Researcher: The target is D-lactate dehydratase from Agaricomycetes.

Target sequence: MFPRALIFIANGTEEMEFTITYDTLVRAGISCTSAFVPDKEGGPSQTSEGEGYVATCSRGVRITADTGLQSVKNDQYQDYDVVVVPGGAKGRNYLN

Starting binder: DESLERMIKYAKEKGKIDSKDDEGDEEKIKESMEELVKYLSERLKGEDDQELLELFERTIFIVIRVSN

Structure prediction before any mutation:
């Protein structure tokens, strides 16, 4: 049973793989939260222009995440049932 | 590709995976993906949903079921 999913996104994420993942989970009735992972650990989750959690994906699509990594790490009351990293071929190579 | 490695690190942390055994981590990830795909296939019955599920299965990513 997977009522709640956490999906990470970062600069350089493959936008099609993120979107396929998110869309599929939502169609199945899963409540999805996307979280932006900054380029450096502890880095800012927002820009000075108030853009918030915007990931610039590998082909230039900009996607605004629902929240940031630090909020997810600090929010001990927000439980998820599954955590997903969209990784495509790069994710497969990591598992080799 | 530091961003991917960091996302994987944080996913393992949030999924409460014990990182003492790399083979155990890989098996948990594989099992998590299999369980998620089974769950999705039971709920996605429309023709358009099936096409999307096929793309999902061919999309390679890391899935970690959060342990209870």

All structures and binding effects here are predictions, and experiments might show something different.

The first step is L4V+E26D. Binder L4 rests on target K90, and binder E26 grazes target L95. What happens to affinity?

Modeller: Predicted affinity holds steady, so the starting design remains our template, the best so far. V4 has no lasting contact and D26 brushes target Y94. The K90 contact seems dispensable.

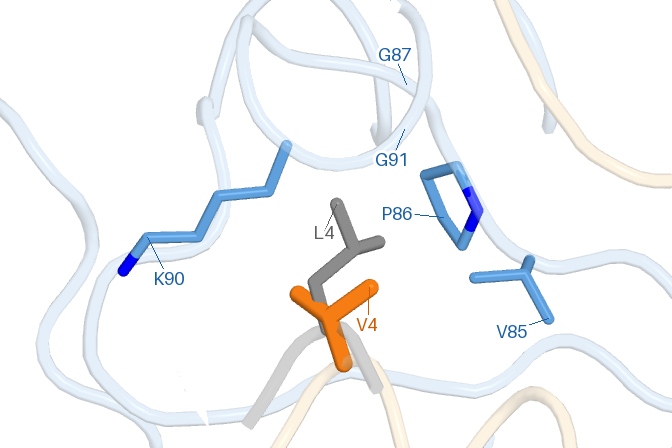
L4V near target K90 and G91, with the old side chain gray, the new one orange and target residues blue. Only one of the repeated predictions is pictured each time, with dashes for its possible hydrogen bonds; the discussion ignores those that don't recur across predictions.

Researcher: Next is E26W+E35Y. These binder glutamates only skim target L95 and F2, respectively. Gain, loss or wash?

Modeller: A predicted wash. W26 lies against L95, while Y35 lies against F2 and hydrogen-bonds to the target's M1 backbone. Binder I29 loses L95, so the added contact may be partly an exchange.

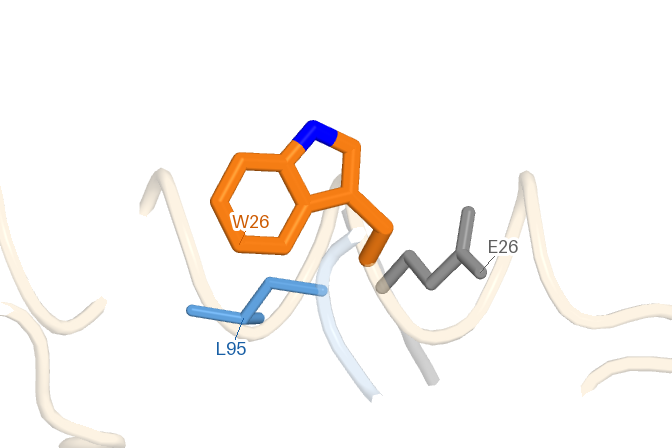
E26W beside target L95.

Researcher: A11, in the binder's first helix, touches target F8. True or false: A11V would favor binding.

Modeller: False; predicted binding is unaffected. V11 meets target V83 instead, while binder M7 loses target I9 and A10. The larger side chain seems to rearrange the packing without improving it.

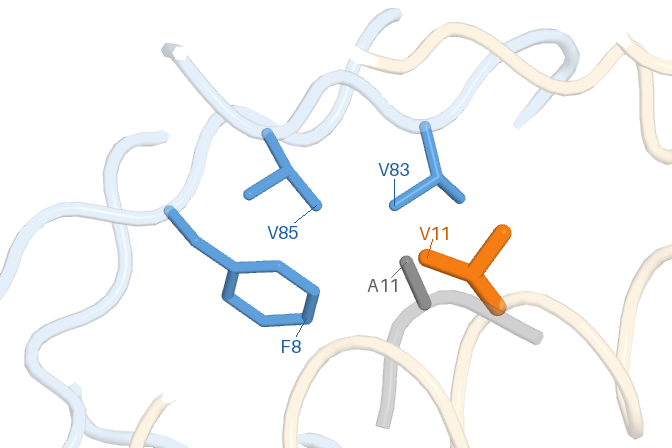
A11V with target F8, V83 and V85.

Researcher: Binder M7 nestles among target F8, I9, A10, V37 and V85, and binder L36 touches target F2 and L25. Does binding go down with M7Y+L36N?

Modeller: Yes, sharply, in the prediction, and the binder has no reliable placement. A rigid ring may crowd the methionine's site, or a polar amide may suit the leucine's greasy patch poorly. This pair cannot separate the two.

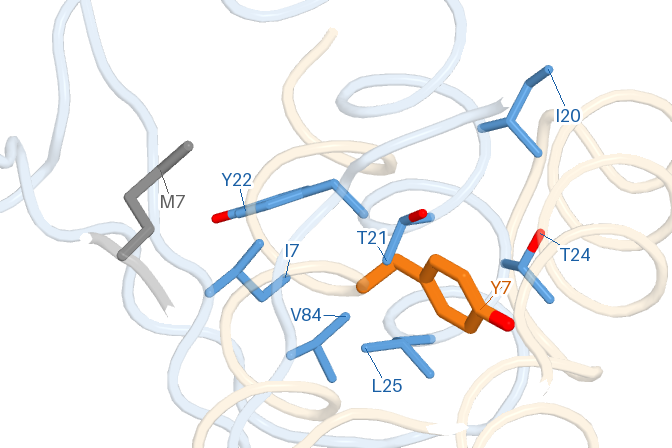
M7Y, with the variant laid onto the earlier pose, near target I20, T21, L25 and V84.

Researcher: R65, on the binder's strand, leans on target F2. How well does it bind after R65F?

Modeller: Probably about as well as before. F65 keeps F2 and adds target V82, but the extra nonpolar contact brings no predicted benefit.

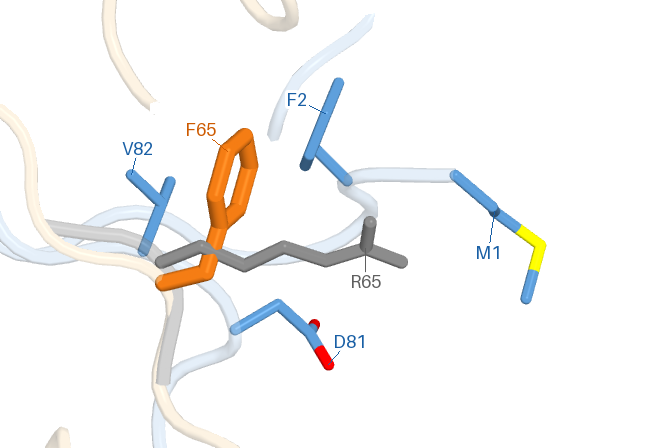
R65F with target F2 and V82.

Researcher: What's the verdict on M7S+Y10V? Binder M7 occupies that site by target F8 and V85, and binder Y10 touches target F8, V37 and L69.

Modeller: Indifferent: no real predicted change. S7 retains F8 and V85, and V10 touches F8, L69 and target K73. Binder K14 gains a salt bridge to target D75, which may offset the reduced packing.

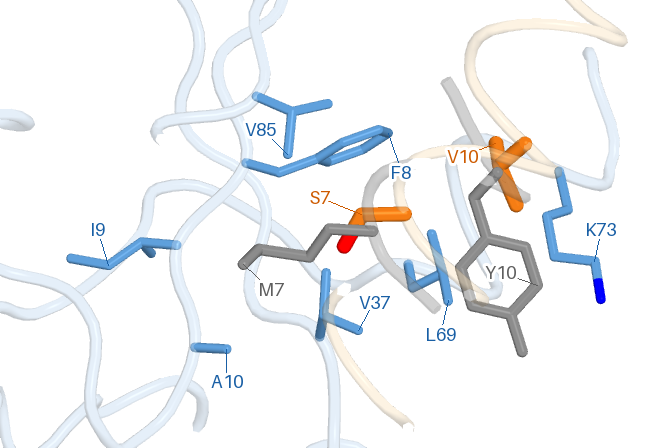
M7S+Y10V with target F8, V37, L69, K73 and V85.

Researcher: Binder E5 grazes target Y94, and binder Y39 sits against target M1, F2 and I30. What does E5R+Y39F do to affinity?

Modeller: It is expected to hold steady. R5 finds no stable partner, and F39 keeps all the tyrosine's contacts, suggesting that the hydroxyl matters little.

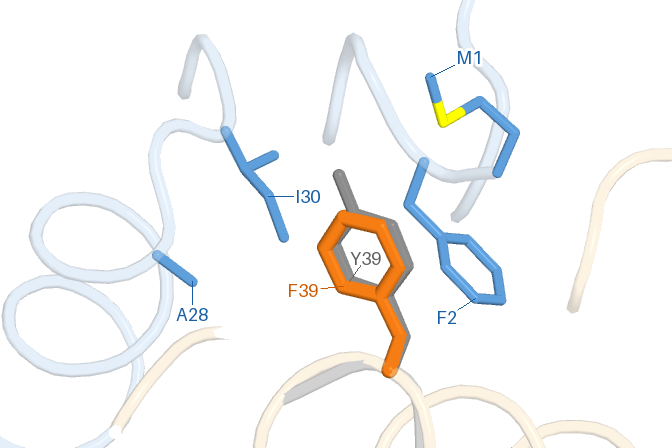
Y39F with target M1, F2 and I30.

Researcher: Now Y39F+F61W, pairing that same ring substitution with one at binder F61, which rests on target V84 and P86. Gain, loss or wash?

Modeller: The prediction is a wash. F39 again keeps its partners. W61 only skims target V84 through G87 and L95, so the larger ring apparently finds no snug seat.

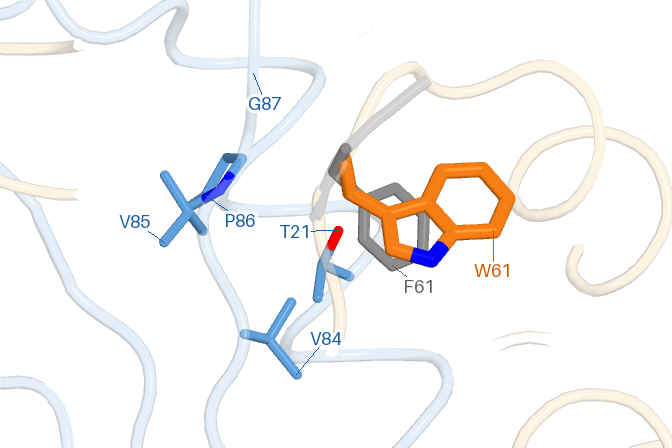
F61W with target T21 and V84 through G87.

Researcher: True or false: L4S+Y10L would favor binding. Binder L4 meets target K90, and binder Y10 meets target F8, V37 and L69.

Modeller: False; modelled binding is about the same. S4 loses its contact, while L10 keeps the tyrosine's partners and adds target K73. An aliphatic side chain seems adequate at position 10.

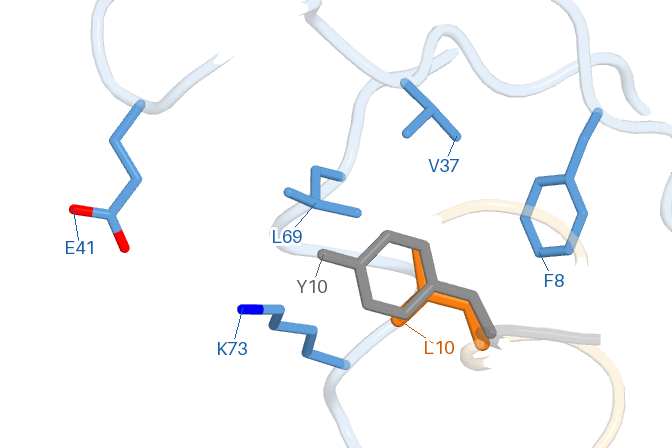
Y10L with target F8, V37, L69 and K73.

Researcher: Binder L44 covers target R27 and A28, and binder F56 covers T21, T24 and L25 on the same target helix. Does L44A+F56N lower binding?

Modeller: Yes, predicted binding drops. A44 no longer reaches the target. N56 touches target I20 and T24 and hydrogen-bonds to T21, but loses L25. Reduced nonpolar coverage at either position could be responsible.

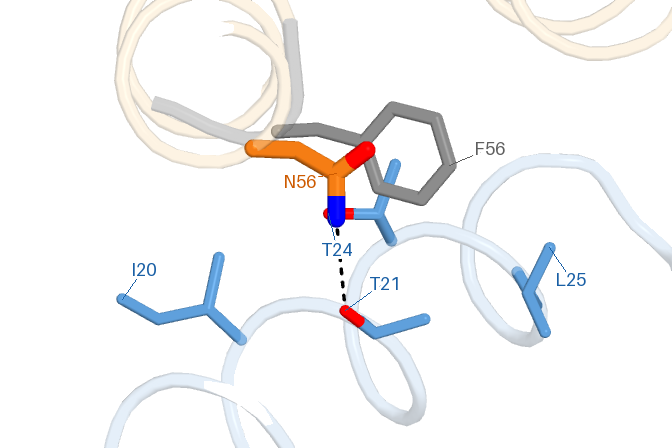
F56N with target I20, T21, T24 and L25.

Researcher: Binder E2 has no lasting contact. Binder I62 pairs its backbone with target V85 and touches target L95. How is binding after E2T+I62V?

Modeller: Probably better, and this becomes the template. T2 still has no partner. V62 keeps the backbone hydrogen bond and now meets target Y94, while binder A11 gains target V83. A smaller branched residue may seat the strand better, though neither substitution is tested alone.

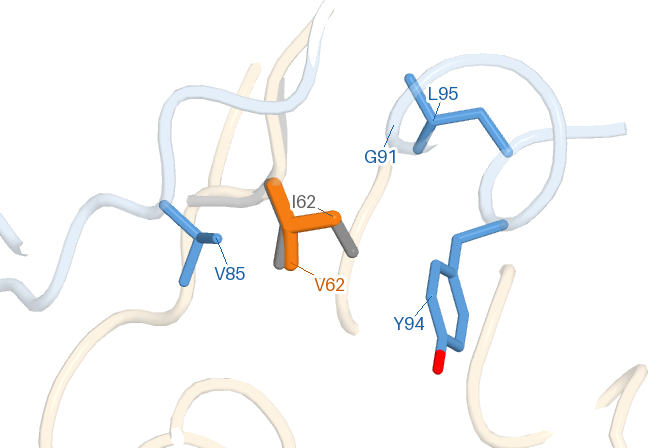
I62V with target V85, Y94 and L95.

Researcher: What's the verdict on L44V+D49A? Binder L44 lies on target R27 and A28, and binder D49 forms a salt bridge with R27.

Modeller: Unfavorable: weaker predicted binding. V44 keeps both contacts, but A49 cannot pair with the arginine, and binder L52 loses target D23. The missing salt bridge is the likelier cause, although valine may contribute.

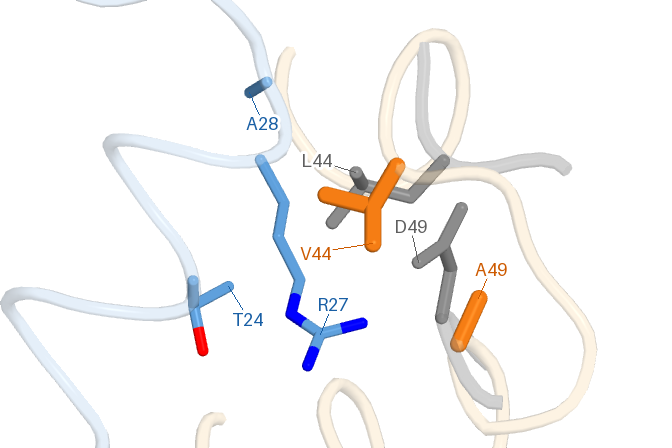
L44V+D49A with target T24, R27 and A28.

Researcher: In this template, binder E35 rests on target F2, and binder L44 on target R27 and A28. How does affinity respond to E35Y+L44Y?

Modeller: Predicted affinity falls steeply. Y35 keeps F2. Y44 keeps its partners and hydrogen-bonds to the target's T24 backbone, but the D49 salt bridge disappears and binder L52 loses target D23 and T24. Since E35Y was tolerated in an earlier pair, I suspect the ring at 44 displaces its neighbors.

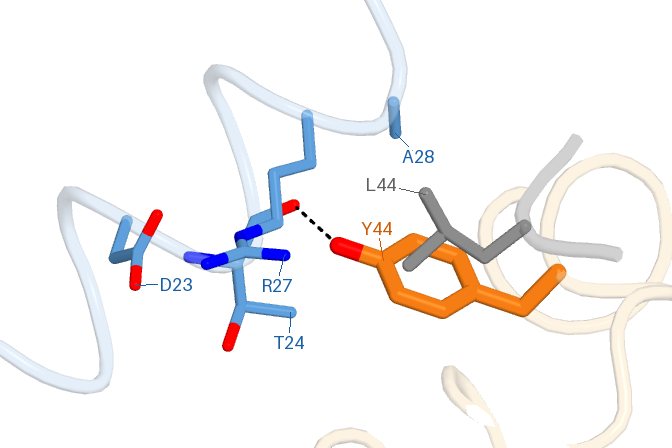
L44Y with target D23, T24, R27 and A28.

Researcher: L36, in the binder's second helix, touches target F2 and L25. Is L36S a gain, loss or wash?

Modeller: A large predicted loss. S36 makes no lasting contact, and binder Y39 loses target M1 and F2. Leucine probably holds this hydrophobic cluster together, which would also fit the result for the pair containing L36N.

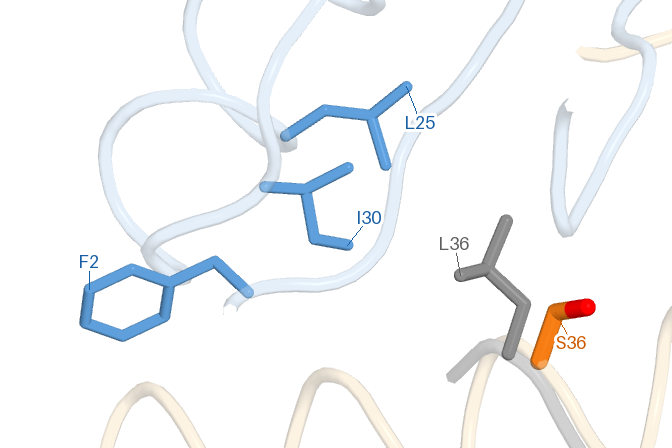
L36S with target F2, L25 and I30.

Researcher: Binder M7 now touches target F8, A10, V37 and V85, and binder Y10 touches target L6, F8, L69, V72 and K73. True or false: M7Y+Y10W would favor binding.

Modeller: False; it is predicted to disfavor binding strongly. Y7 touches only target F8 and V83, and W10 only K73. Smaller residues were tolerated at both positions, so excess bulk is a plausible cause, though I cannot assign it to either ring.

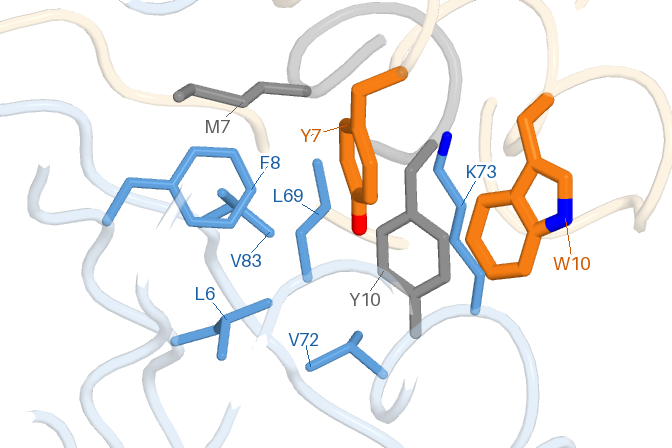
M7Y+Y10W, with the old binder laid onto the new pose, near target F8, K73 and V83.

Researcher: Binder R6 hydrogen-bonds to the backbone of target P38 and D39 and lies along K40 and E41. Binder L55 touches target I20. Does binding decrease with R6F+L55F?

Modeller: Yes, it is expected to decrease. F55 keeps I20, while F6 shifts to target V37, L69 and K73. Phenylalanine cannot replace the arginine's hydrogen bonds, which may explain the drop, but L55F could share the blame.

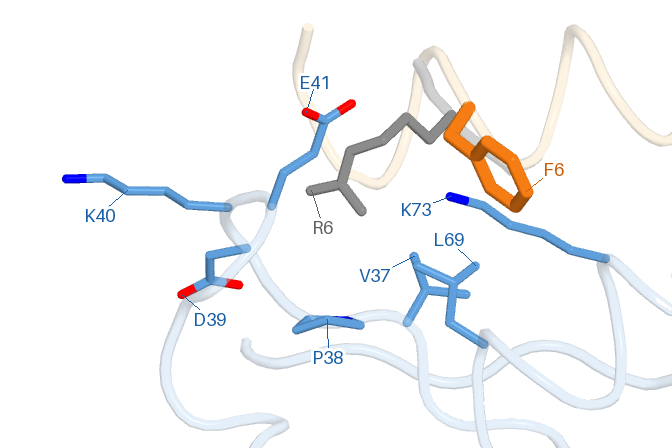
R6F with target V37 through E41, L69 and K73.

Researcher: F56, in the binder's third helix, spans target T21, T24 and L25. How well does it bind after F56L?

Modeller: Probably less well. L56 touches target I20, T21 and T24 but misses L25, and binder L36 loses L25 too. Asparagine also missed it, so the ring's reach seems to matter beyond simple hydrophobicity.

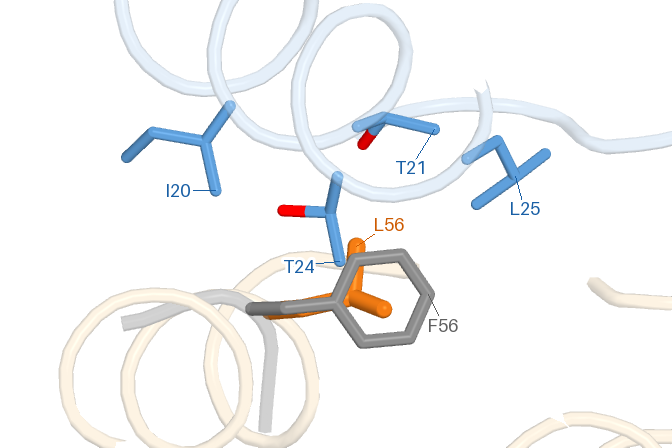
F56L with target I20, T21, T24 and L25.

Researcher: Binder I64 forms a backbone hydrogen bond with target V83. What's the verdict on I64V?

Modeller: Favorable: stronger predicted binding, so it joins the template. V64 keeps that bond. Valine suits strands, but the unchanged contacts do not explain the gain.

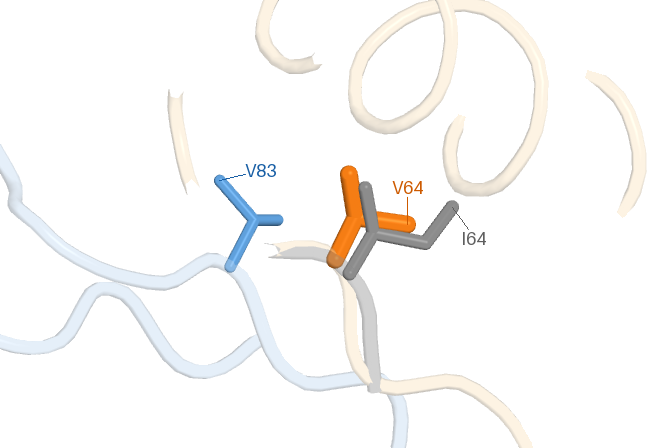
I64V beside target V83.

Researcher: Binder E27 has no stable partner, and binder F61 now only brushes target V85, P86, G87, G91 and L95. What happens to affinity with E27K+F61T?

Modeller: Predicted affinity rises, and both substitutions are kept. K27 has no stable partner either. T61 hydrogen-bonds to target T21 and rests on P86, while binder L52 and T59 gain target I20. A small polar residue may fit better than a loose ring, although the charge reversal at 27 could contribute.

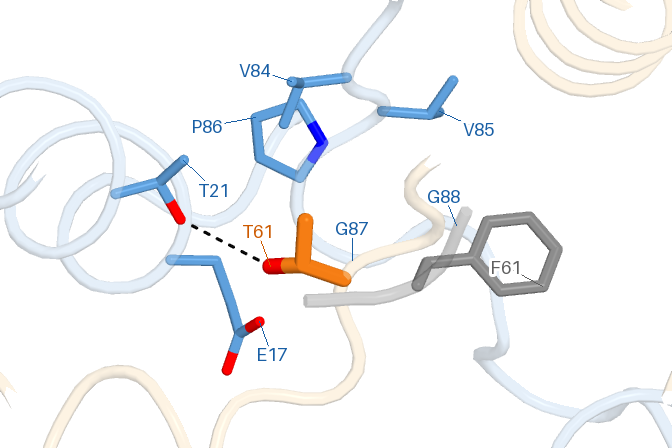
F61T with target T21, V84 and P86.

Researcher: Which design is best overall?

Modeller: The one carrying E2T+E27K+F61T+I62V+I64V. It is predicted to bind far better than the start, with a confidently modelled interface.

Final binder: DTSLERMIKYAKEKGKIDSKDDEGDEKKIKESMEELVKYLSERLKGEDDQELLELFERTITVVVRVSN

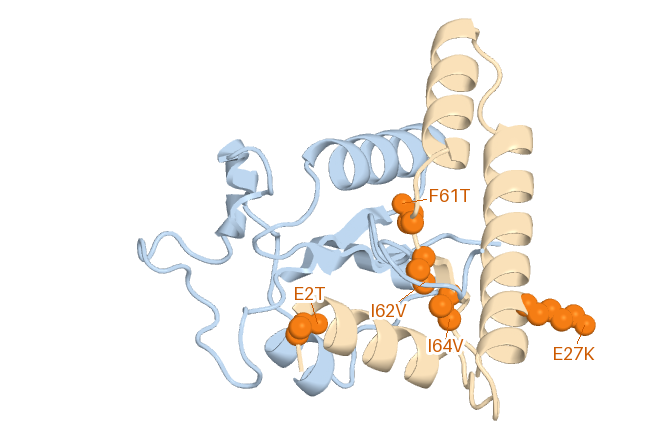
The final complex, with the target pale blue, the binder pale orange and side chains that differ from the start as orange spheres.

Researcher: What does this target want from a binder?

Modeller: The predictions favor a binder strand whose backbone pairs with target V85, V83 and D81, with valines at binder positions 62 and 64 and threonine just before them at 61, reaching target T21. Only the gain from V64 is isolated.

They also favor hydrophobic cover for target F2 and the helix from I20 to A28. The clearest evidence is for leucine at binder 36 and phenylalanine at 56, while either tyrosine or phenylalanine serves at 39. Paired substitutions support keeping binder L44, the salt bridge from binder D49 to target R27, and binder R6 to hydrogen-bond with the target's P38 and D39 backbone.

The predictions disfavor a small polar residue at binder 36 and a smaller side chain at 56. Less certainly, they argue against tyrosine at 7 or 44 and tryptophan at 10. Extra aromatic contact at 26, 35 or 65 brings no predicted gain.